Side-chain swaps in a nanobody directed at a streptococcal DNA-binding protein

The target is a DNA-binding protein from Streptococcus, possibly a single domain of it: MNIKYISVENSIAEWADKKGILKRWDGLNQYTLSRWIKEMRENRTFSMYVINPTHKLVFINLEGFESFLRW

The starting nanobody, numbered sequentially along its chain, is: QVQLQESGGGLVQAGGSLRLSCAASGSISGIVYMGWYRQAPGKEREQVAGIDSDGNTGYADSVKGRFTISRDNDTVYLQMNSLKPEDTAVYYCAAIFLISEPLSSYRLYWGQGTQVTVSS

A model of the two together, with the target as the first chain:
């Protein structure tokens, strides 16, 4: 499924930082999460769901992360 | 609701400079990041530069040393120097807004885009 990044403003609304991801997936550790974020960033299917706006911030689209886990 | 208004795009010769502005208005309490993305025809949207509320910045490798992001209150600026034809794209302002601190959840907002065209 190809998602138009701009045209889905109202359907993909919620993002989380790493802390927010770890709160939602109990048992997931930071090391594993960092590896998966890197994998998502390097995969064109999932790269739109990861934003690294500064060297201190990363945001992950919640729907995109859930899709990555089912992939 | 947050509204983002870009300005400063246009046509410029290679080697020239442009300064983009993005002003945020509306319910702007909670903005933790503002930045710039760009999209050229047939390509995916890519991050160009961003700045967080603490002043930390990030740049794409392709623009480091040529572009500078800065922030003044609710307005973010992108100074683009030494422009190349490869910088031709629609530039979009983006903002990330905290919606729940306990849940660490955020929302991403986009501006309408402003065209930058660099001629050789």

None of these binders has been made or assayed, so every structure and every effect on binding is a computed prediction.

Step 1 makes the swap S104->H in the binder's CDR3, and the predicted effect is positive. The serine hydrogen bonds to target K23, whereas the histidine bonds to target D17 and lies against D17, K19 and G20. Binder P102 also loses its backbone bond to K23, but the broader contact of a polar ring probably outweighs these losses. H104 is carried forward.

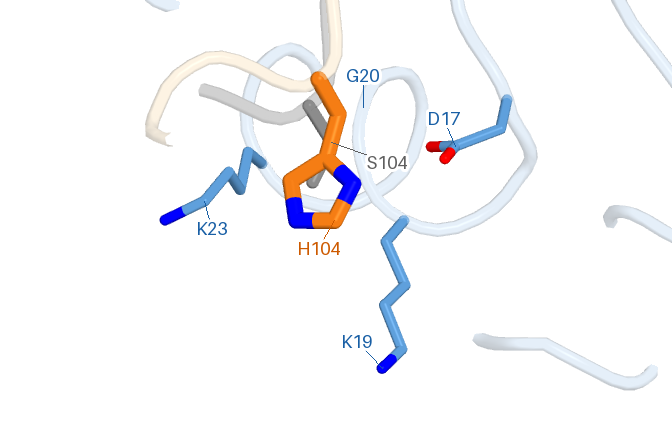
S104->H is shown with target D17, K19, G20 and K23, with the old side chain in gray, the new one in orange and the target residues in blue. In every panel, a dashed line is a polar contact in that particular model; a bond that most other predictions lack is treated as absent in the text.

Step 2 combines P102->E and L108->R in CDR3 and is predicted to be beneficial. Binder residue 102 only grazes target K23 in either form. R108 keeps the leucine's contact with target W15, gives up I51 and gains a backbone hydrogen bond to E14. Binder H104 adds a main-chain bond with target D17 and binder I99 reaches target I12, while framework E44 loses its salt bridge to target R44. The loop may be better seated, though the credit cannot be divided here. Both swaps are kept.

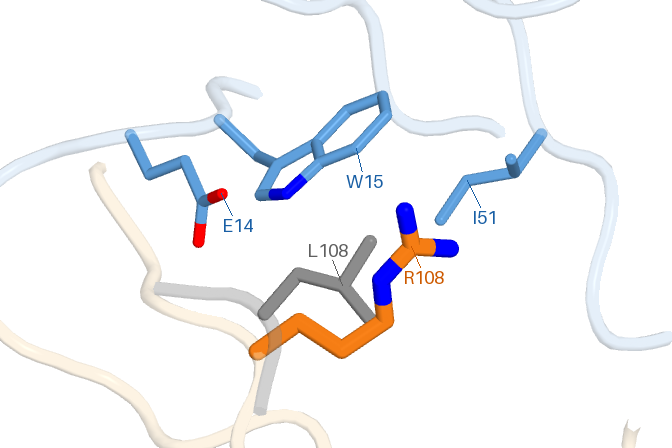
L108->R is shown with target E14, W15 and I51.

In step 3, L103->D in CDR3 is predicted to be neutral. The aspartate retains the leucine's contact with target V8 and backbone bond to R24, and adds a salt bridge to R24 and a hydrogen bond to N10. The cost of stripping water from a charged group may cancel these gains. Leucine stays for now.

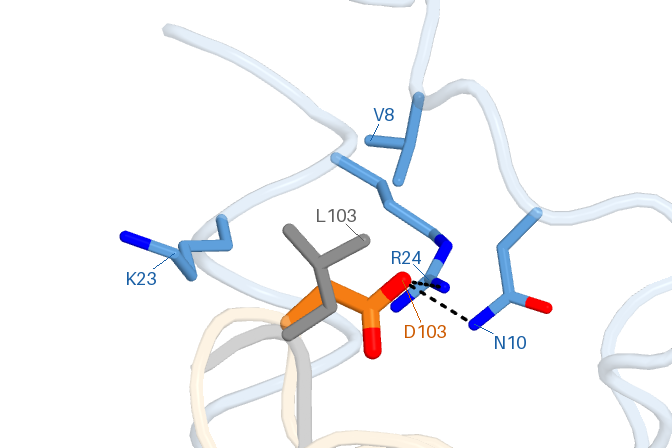
L103->D is shown with target V8, N10, K23 and R24.

For step 4, T57->I in CDR2 with R108->M in CDR3, the predicted effect is negative. Binder residue 57 is peripheral before and after. Methionine touches target W15 and I51 but lacks the arginine's backbone bond to E14, a plausible cause that the paired swap leaves unproven. Neither is kept.

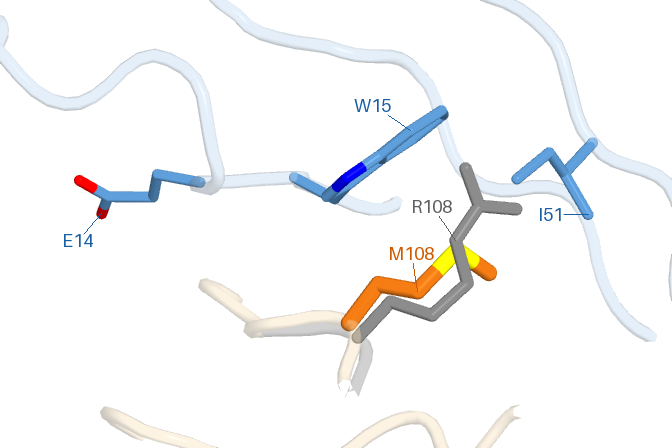
R108->M is shown with target E14, W15 and I51.

Step 5, H104->N with Y106->F in CDR3, is predicted to be neutral. Asparagine preserves the histidine's main-chain and side-chain bonds to target D17, losing contact with G20 but bonding to K23. Phenylalanine keeps the tyrosine's main-chain bonds to target E14 and W15 and still covers W15, A16, D17 and F59. The hydroxyl's bond to D17 thus appears dispensable, at least alongside N104. The best design so far is unchanged.

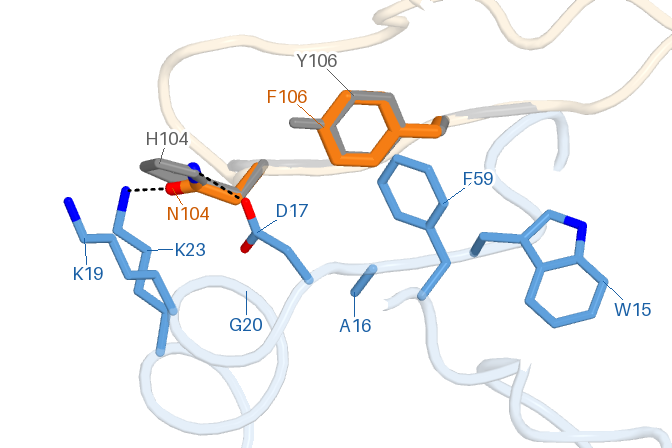
Y106->F and H104->N are shown with target W15, A16, D17, K19, G20, K23 and F59.

Step 6 pairs Y33->F in CDR1 with L103->Q in CDR3, and the predicted effect is positive. Phenylalanine rests against target P53 and T54 just as tyrosine does. Glutamine keeps the backbone bond to target R24 and lets go of V8. Shedding an unpaired hydroxyl or a partly exposed hydrophobic group could help, but the contacts do not explain the gain. Both swaps enter the best design so far.

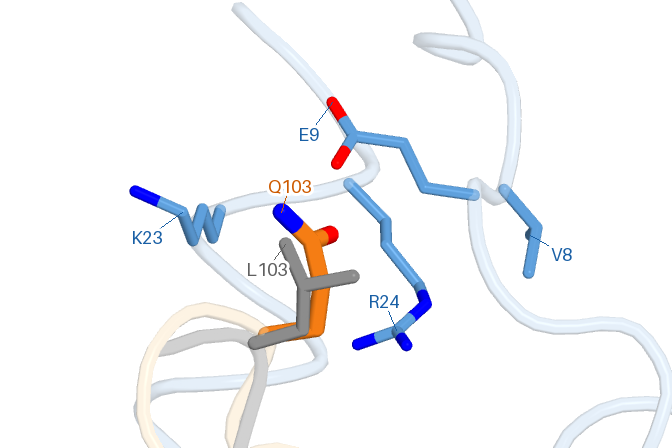
L103->Q is shown with target V8, E9, K23 and R24.

The CDR2 swaps of step 7, G50->S and T57->I, are predicted to be deleterious. Serine adds contact with target P53, while residue 57 remains marginal. Binder F33 loses target T54 and meets F59, and binder I99 loses target I12. A side chain at 50 may nudge the binder out of place, although the isoleucine could also be responsible. Both are discarded.

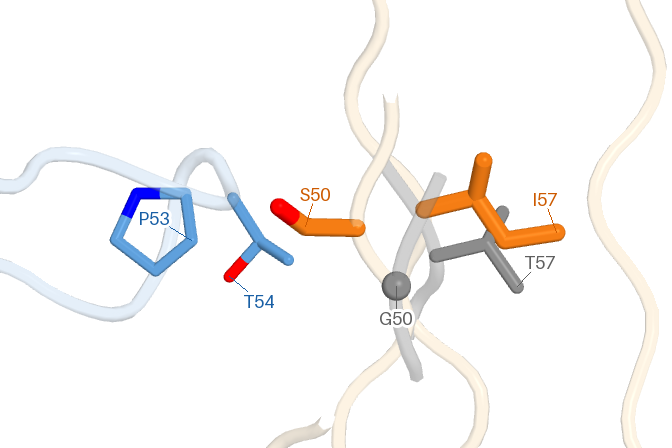
G50->S and T57->I are shown with target P53 and T54.

Step 8 introduces N56->Y in CDR2, with a neutral predicted effect. Both side chains lie along the target loop at T54, H55 and K56. The larger ring finds no new partner, which suggests that extra bulk has little to offer here. N56 is retained.

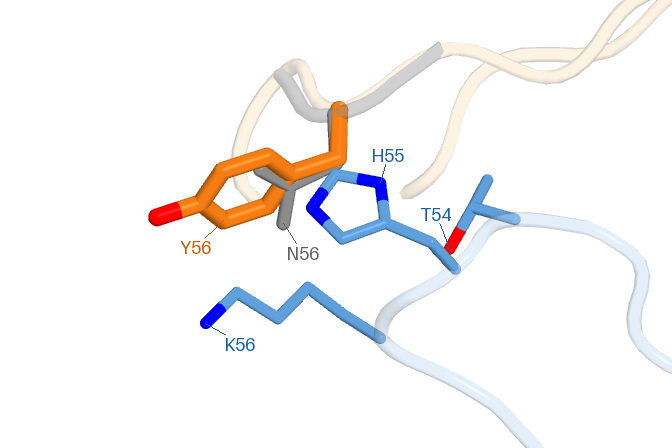
N56->Y is shown with target T54, H55 and K56.

In step 9, H104->G and Y106->M in CDR3 are together predicted to be strongly deleterious. Glycine keeps the main-chain bond with target D17 but loses the histidine's side-chain bond and its fit against D17, K19 and G20. Methionine reaches the same target residues as tyrosine, without the flat ring or the hydroxyl bond to D17. The main-chain bonds survive at both positions, so they seem insufficient on their own. The pair is rejected.

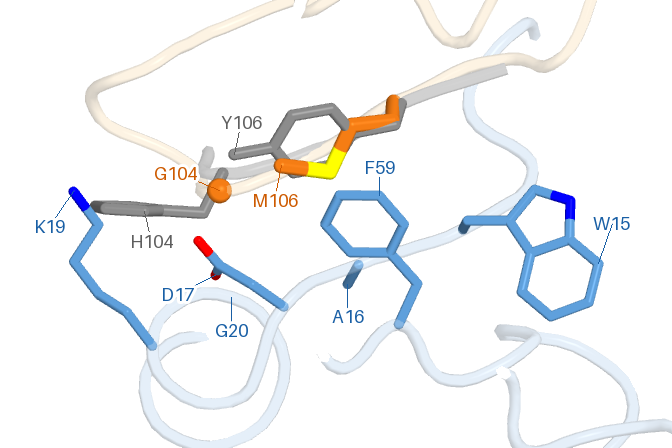
Y106->M and H104->G are shown with target W15, A16, D17, K19, G20 and F59.

For the CDR3 swap I99->T in step 10, the predicted effect is negative. Isoleucine makes a hydrophobic contact with target I12, whereas the smaller, polar threonine has no lasting partner. Binder R107 and R108 also lose their hold on target E14, so I99 may help position that stretch of the loop. Isoleucine stays.

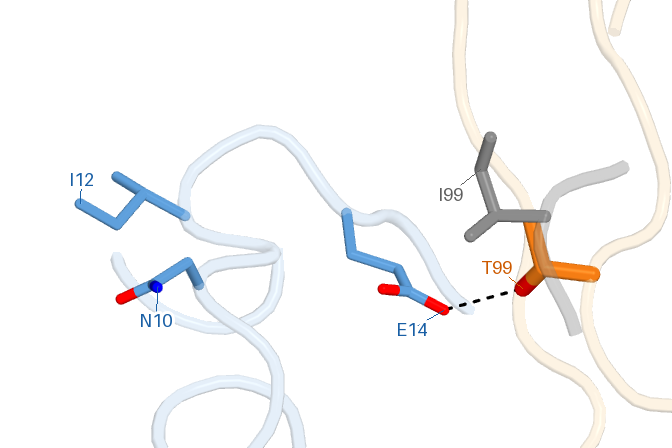
I99->T is shown with target N10, I12 and E14.

Step 11 makes the single CDR3 swap R108->N, which is predicted to be strongly deleterious. Arginine lies against target W15 and forms a backbone bond to E14, while asparagine merely brushes both. This isolates the value of position 108, where a long side chain can cover the tryptophan and its positive charge may suit the aromatic ring and nearby glutamate. R108 remains.

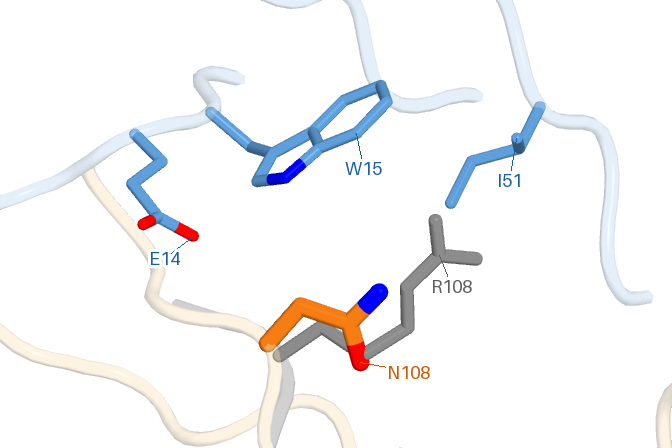
R108->N is shown with target E14, W15 and I51.

Step 12 joins H104->Q to R108->V in CDR3, and the predicted effect is strongly negative. Glutamine touches target D17 and G20 but makes neither of the histidine's bonds to D17. Valine meets target W15 and I51 without the bond to E14. In CDR2, binder D52 also disengages from target T54 and L57. The disturbance appears to spread across the interface, and neither swap is adopted.

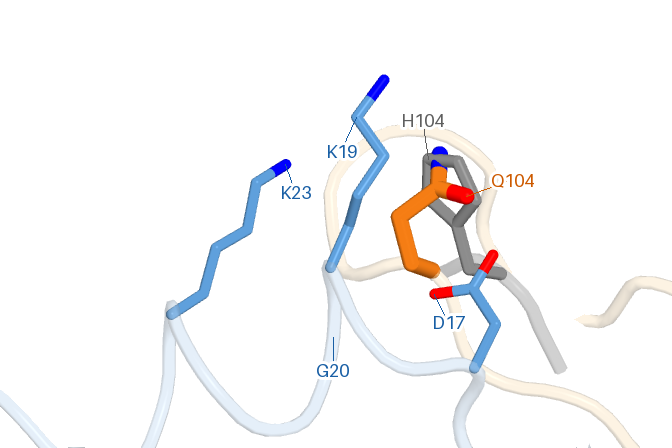
H104->Q is shown with target D17, K19, G20 and K23.

S105->R, the CDR3 swap of step 13, is predicted to be strongly deleterious. The serine sits lightly beside target A13, W15, A16 and R24. Arginine forms a salt bridge with target E14 but comes close to the like charge of R24. Main-chain bonds from binder H104 to target D17 and from binder Y106 to target E14 disappear, as does the contact of binder I99 with target I12. Bulk and repulsion probably displace the loop, so serine is kept.

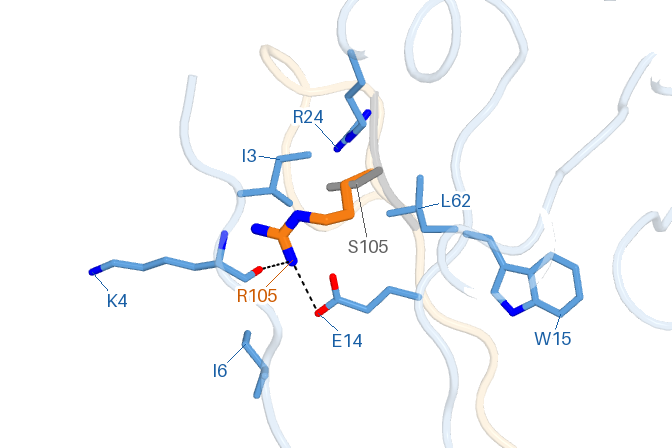
S105->R is shown with the old binder laid onto the new pose, alongside target I3, K4, I6, E14, W15, R24 and L62.

Step 14 applies D52->N in CDR2 and R108->Y in CDR3, with a strongly negative predicted effect. Aspartate hydrogen bonds to target T54 and nestles against T54 and L57, whereas asparagine hardly reaches either. Binder F33 and N56 lose T54 too. Tyrosine contacts target W15 and I51 but lacks the bond to E14. Two separate patches are weakened, and either could drive the result. Both swaps are dropped.

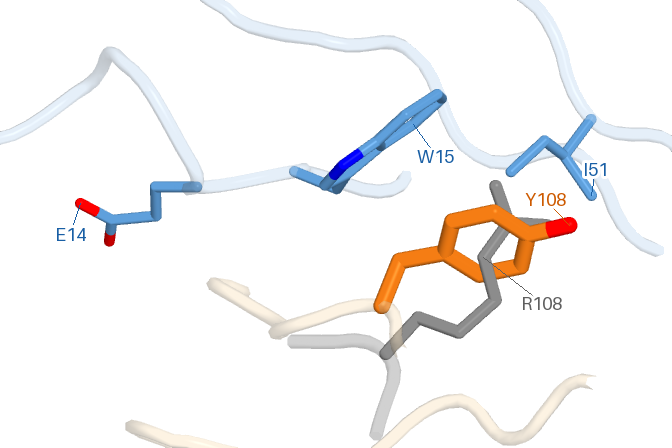
R108->Y is shown with target E14, W15 and I51.

Step 15, H104->R with R108->L in CDR3, is predicted to be deleterious. R104 forms a salt bridge with target D17, but it approaches the positive K19 and loses the main-chain bond with D17. L108 regains target I51 at the expense of the bond to E14, and binder Y106 loses its own main-chain bond to E14. The salt bridge apparently cannot offset the poorer backbone pairing. The best design so far stands.

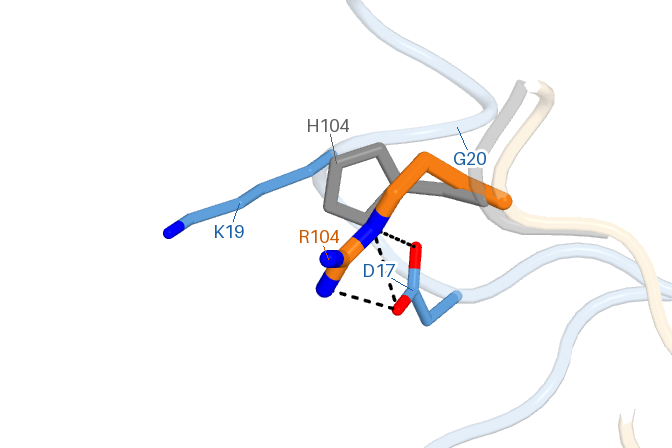
H104->R is shown with target D17, K19 and G20.

In step 16, the predicted effect of Y106->A in CDR3 is strongly negative. Alanine keeps the main-chain bonds to target E14 and W15 and still touches F59, but the ring's coverage of W15, A16 and D17 is gone, along with the hydroxyl bond. Since phenylalanine is tolerated in step 5, the missing ring is the likelier cause. Y106 is retained.

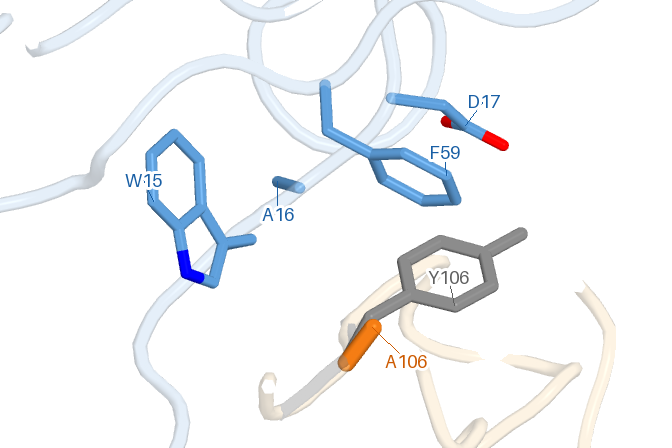
Y106->A is shown with target W15, A16, D17 and F59.

Step 17 combines N56->S in CDR2 with S105->D in CDR3 and is predicted to be neutral. S56 keeps contact with target K56 but not T54 or H55. D105 settles against target A13 and forms a salt bridge with R24, while binder Q103 loses its backbone bond to R24. These gains and losses may balance, and neither swap is carried forward.

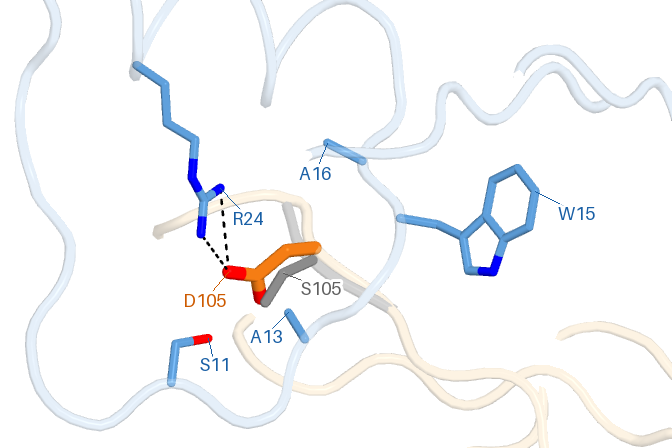
S105->D is shown with target S11, A13, W15, A16 and R24.

The best design overall is that of step 6, carrying Y33->F, P102->E, L103->Q, S104->H and L108->R. It has a confidently modelled interface and is predicted to bind far better than the starting nanobody. Its sequence is: QVQLQESGGGLVQAGGSLRLSCAASGSISGIVFMGWYRQAPGKEREQVAGIDSDGNTGYADSVKGRFTISRDNDTVYLQMNSLKPEDTAVYYCAAIFLISEEQHSYRRYWGQGTQVTVSS

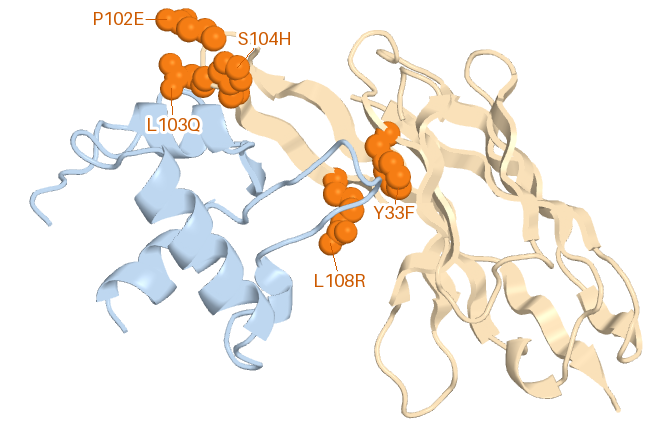
The final complex is shown with the target in pale blue, the binder in pale orange and the side chains that differ from the start as orange spheres.

For this target, the predictions favor a CDR3 that pairs its backbone with the E14 to D17 stretch and covers it with well-fitted side chains. Binder position 106 calls for an aromatic ring over target W15, A16 and F59. Position 108 does best with arginine against target W15, and every design that replaces it fares worse, although only asparagine is tried alone. Position 104 suits histidine, or asparagine when paired with F106, both of which bond to target D17 through main chain and side chain. Position 99 prefers hydrophobic isoleucine to threonine beside target I12.

A second patch, the target's P53 to L57 loop, is met by binder F33, Q47, D52 and N56. Here the predictions support keeping an aromatic ring at 33, aspartate at 52 and, more tentatively, glycine at 50. Position 56 is permissive, as is 103 in CDR3. The predictions argue against shortening the side chains at 106 and 108 or placing a bulky positive residue at 105 near target R24. They also give no reason to add salt bridges for their own sake, since those introduced at 103, 104 and 105 come with no predicted improvement.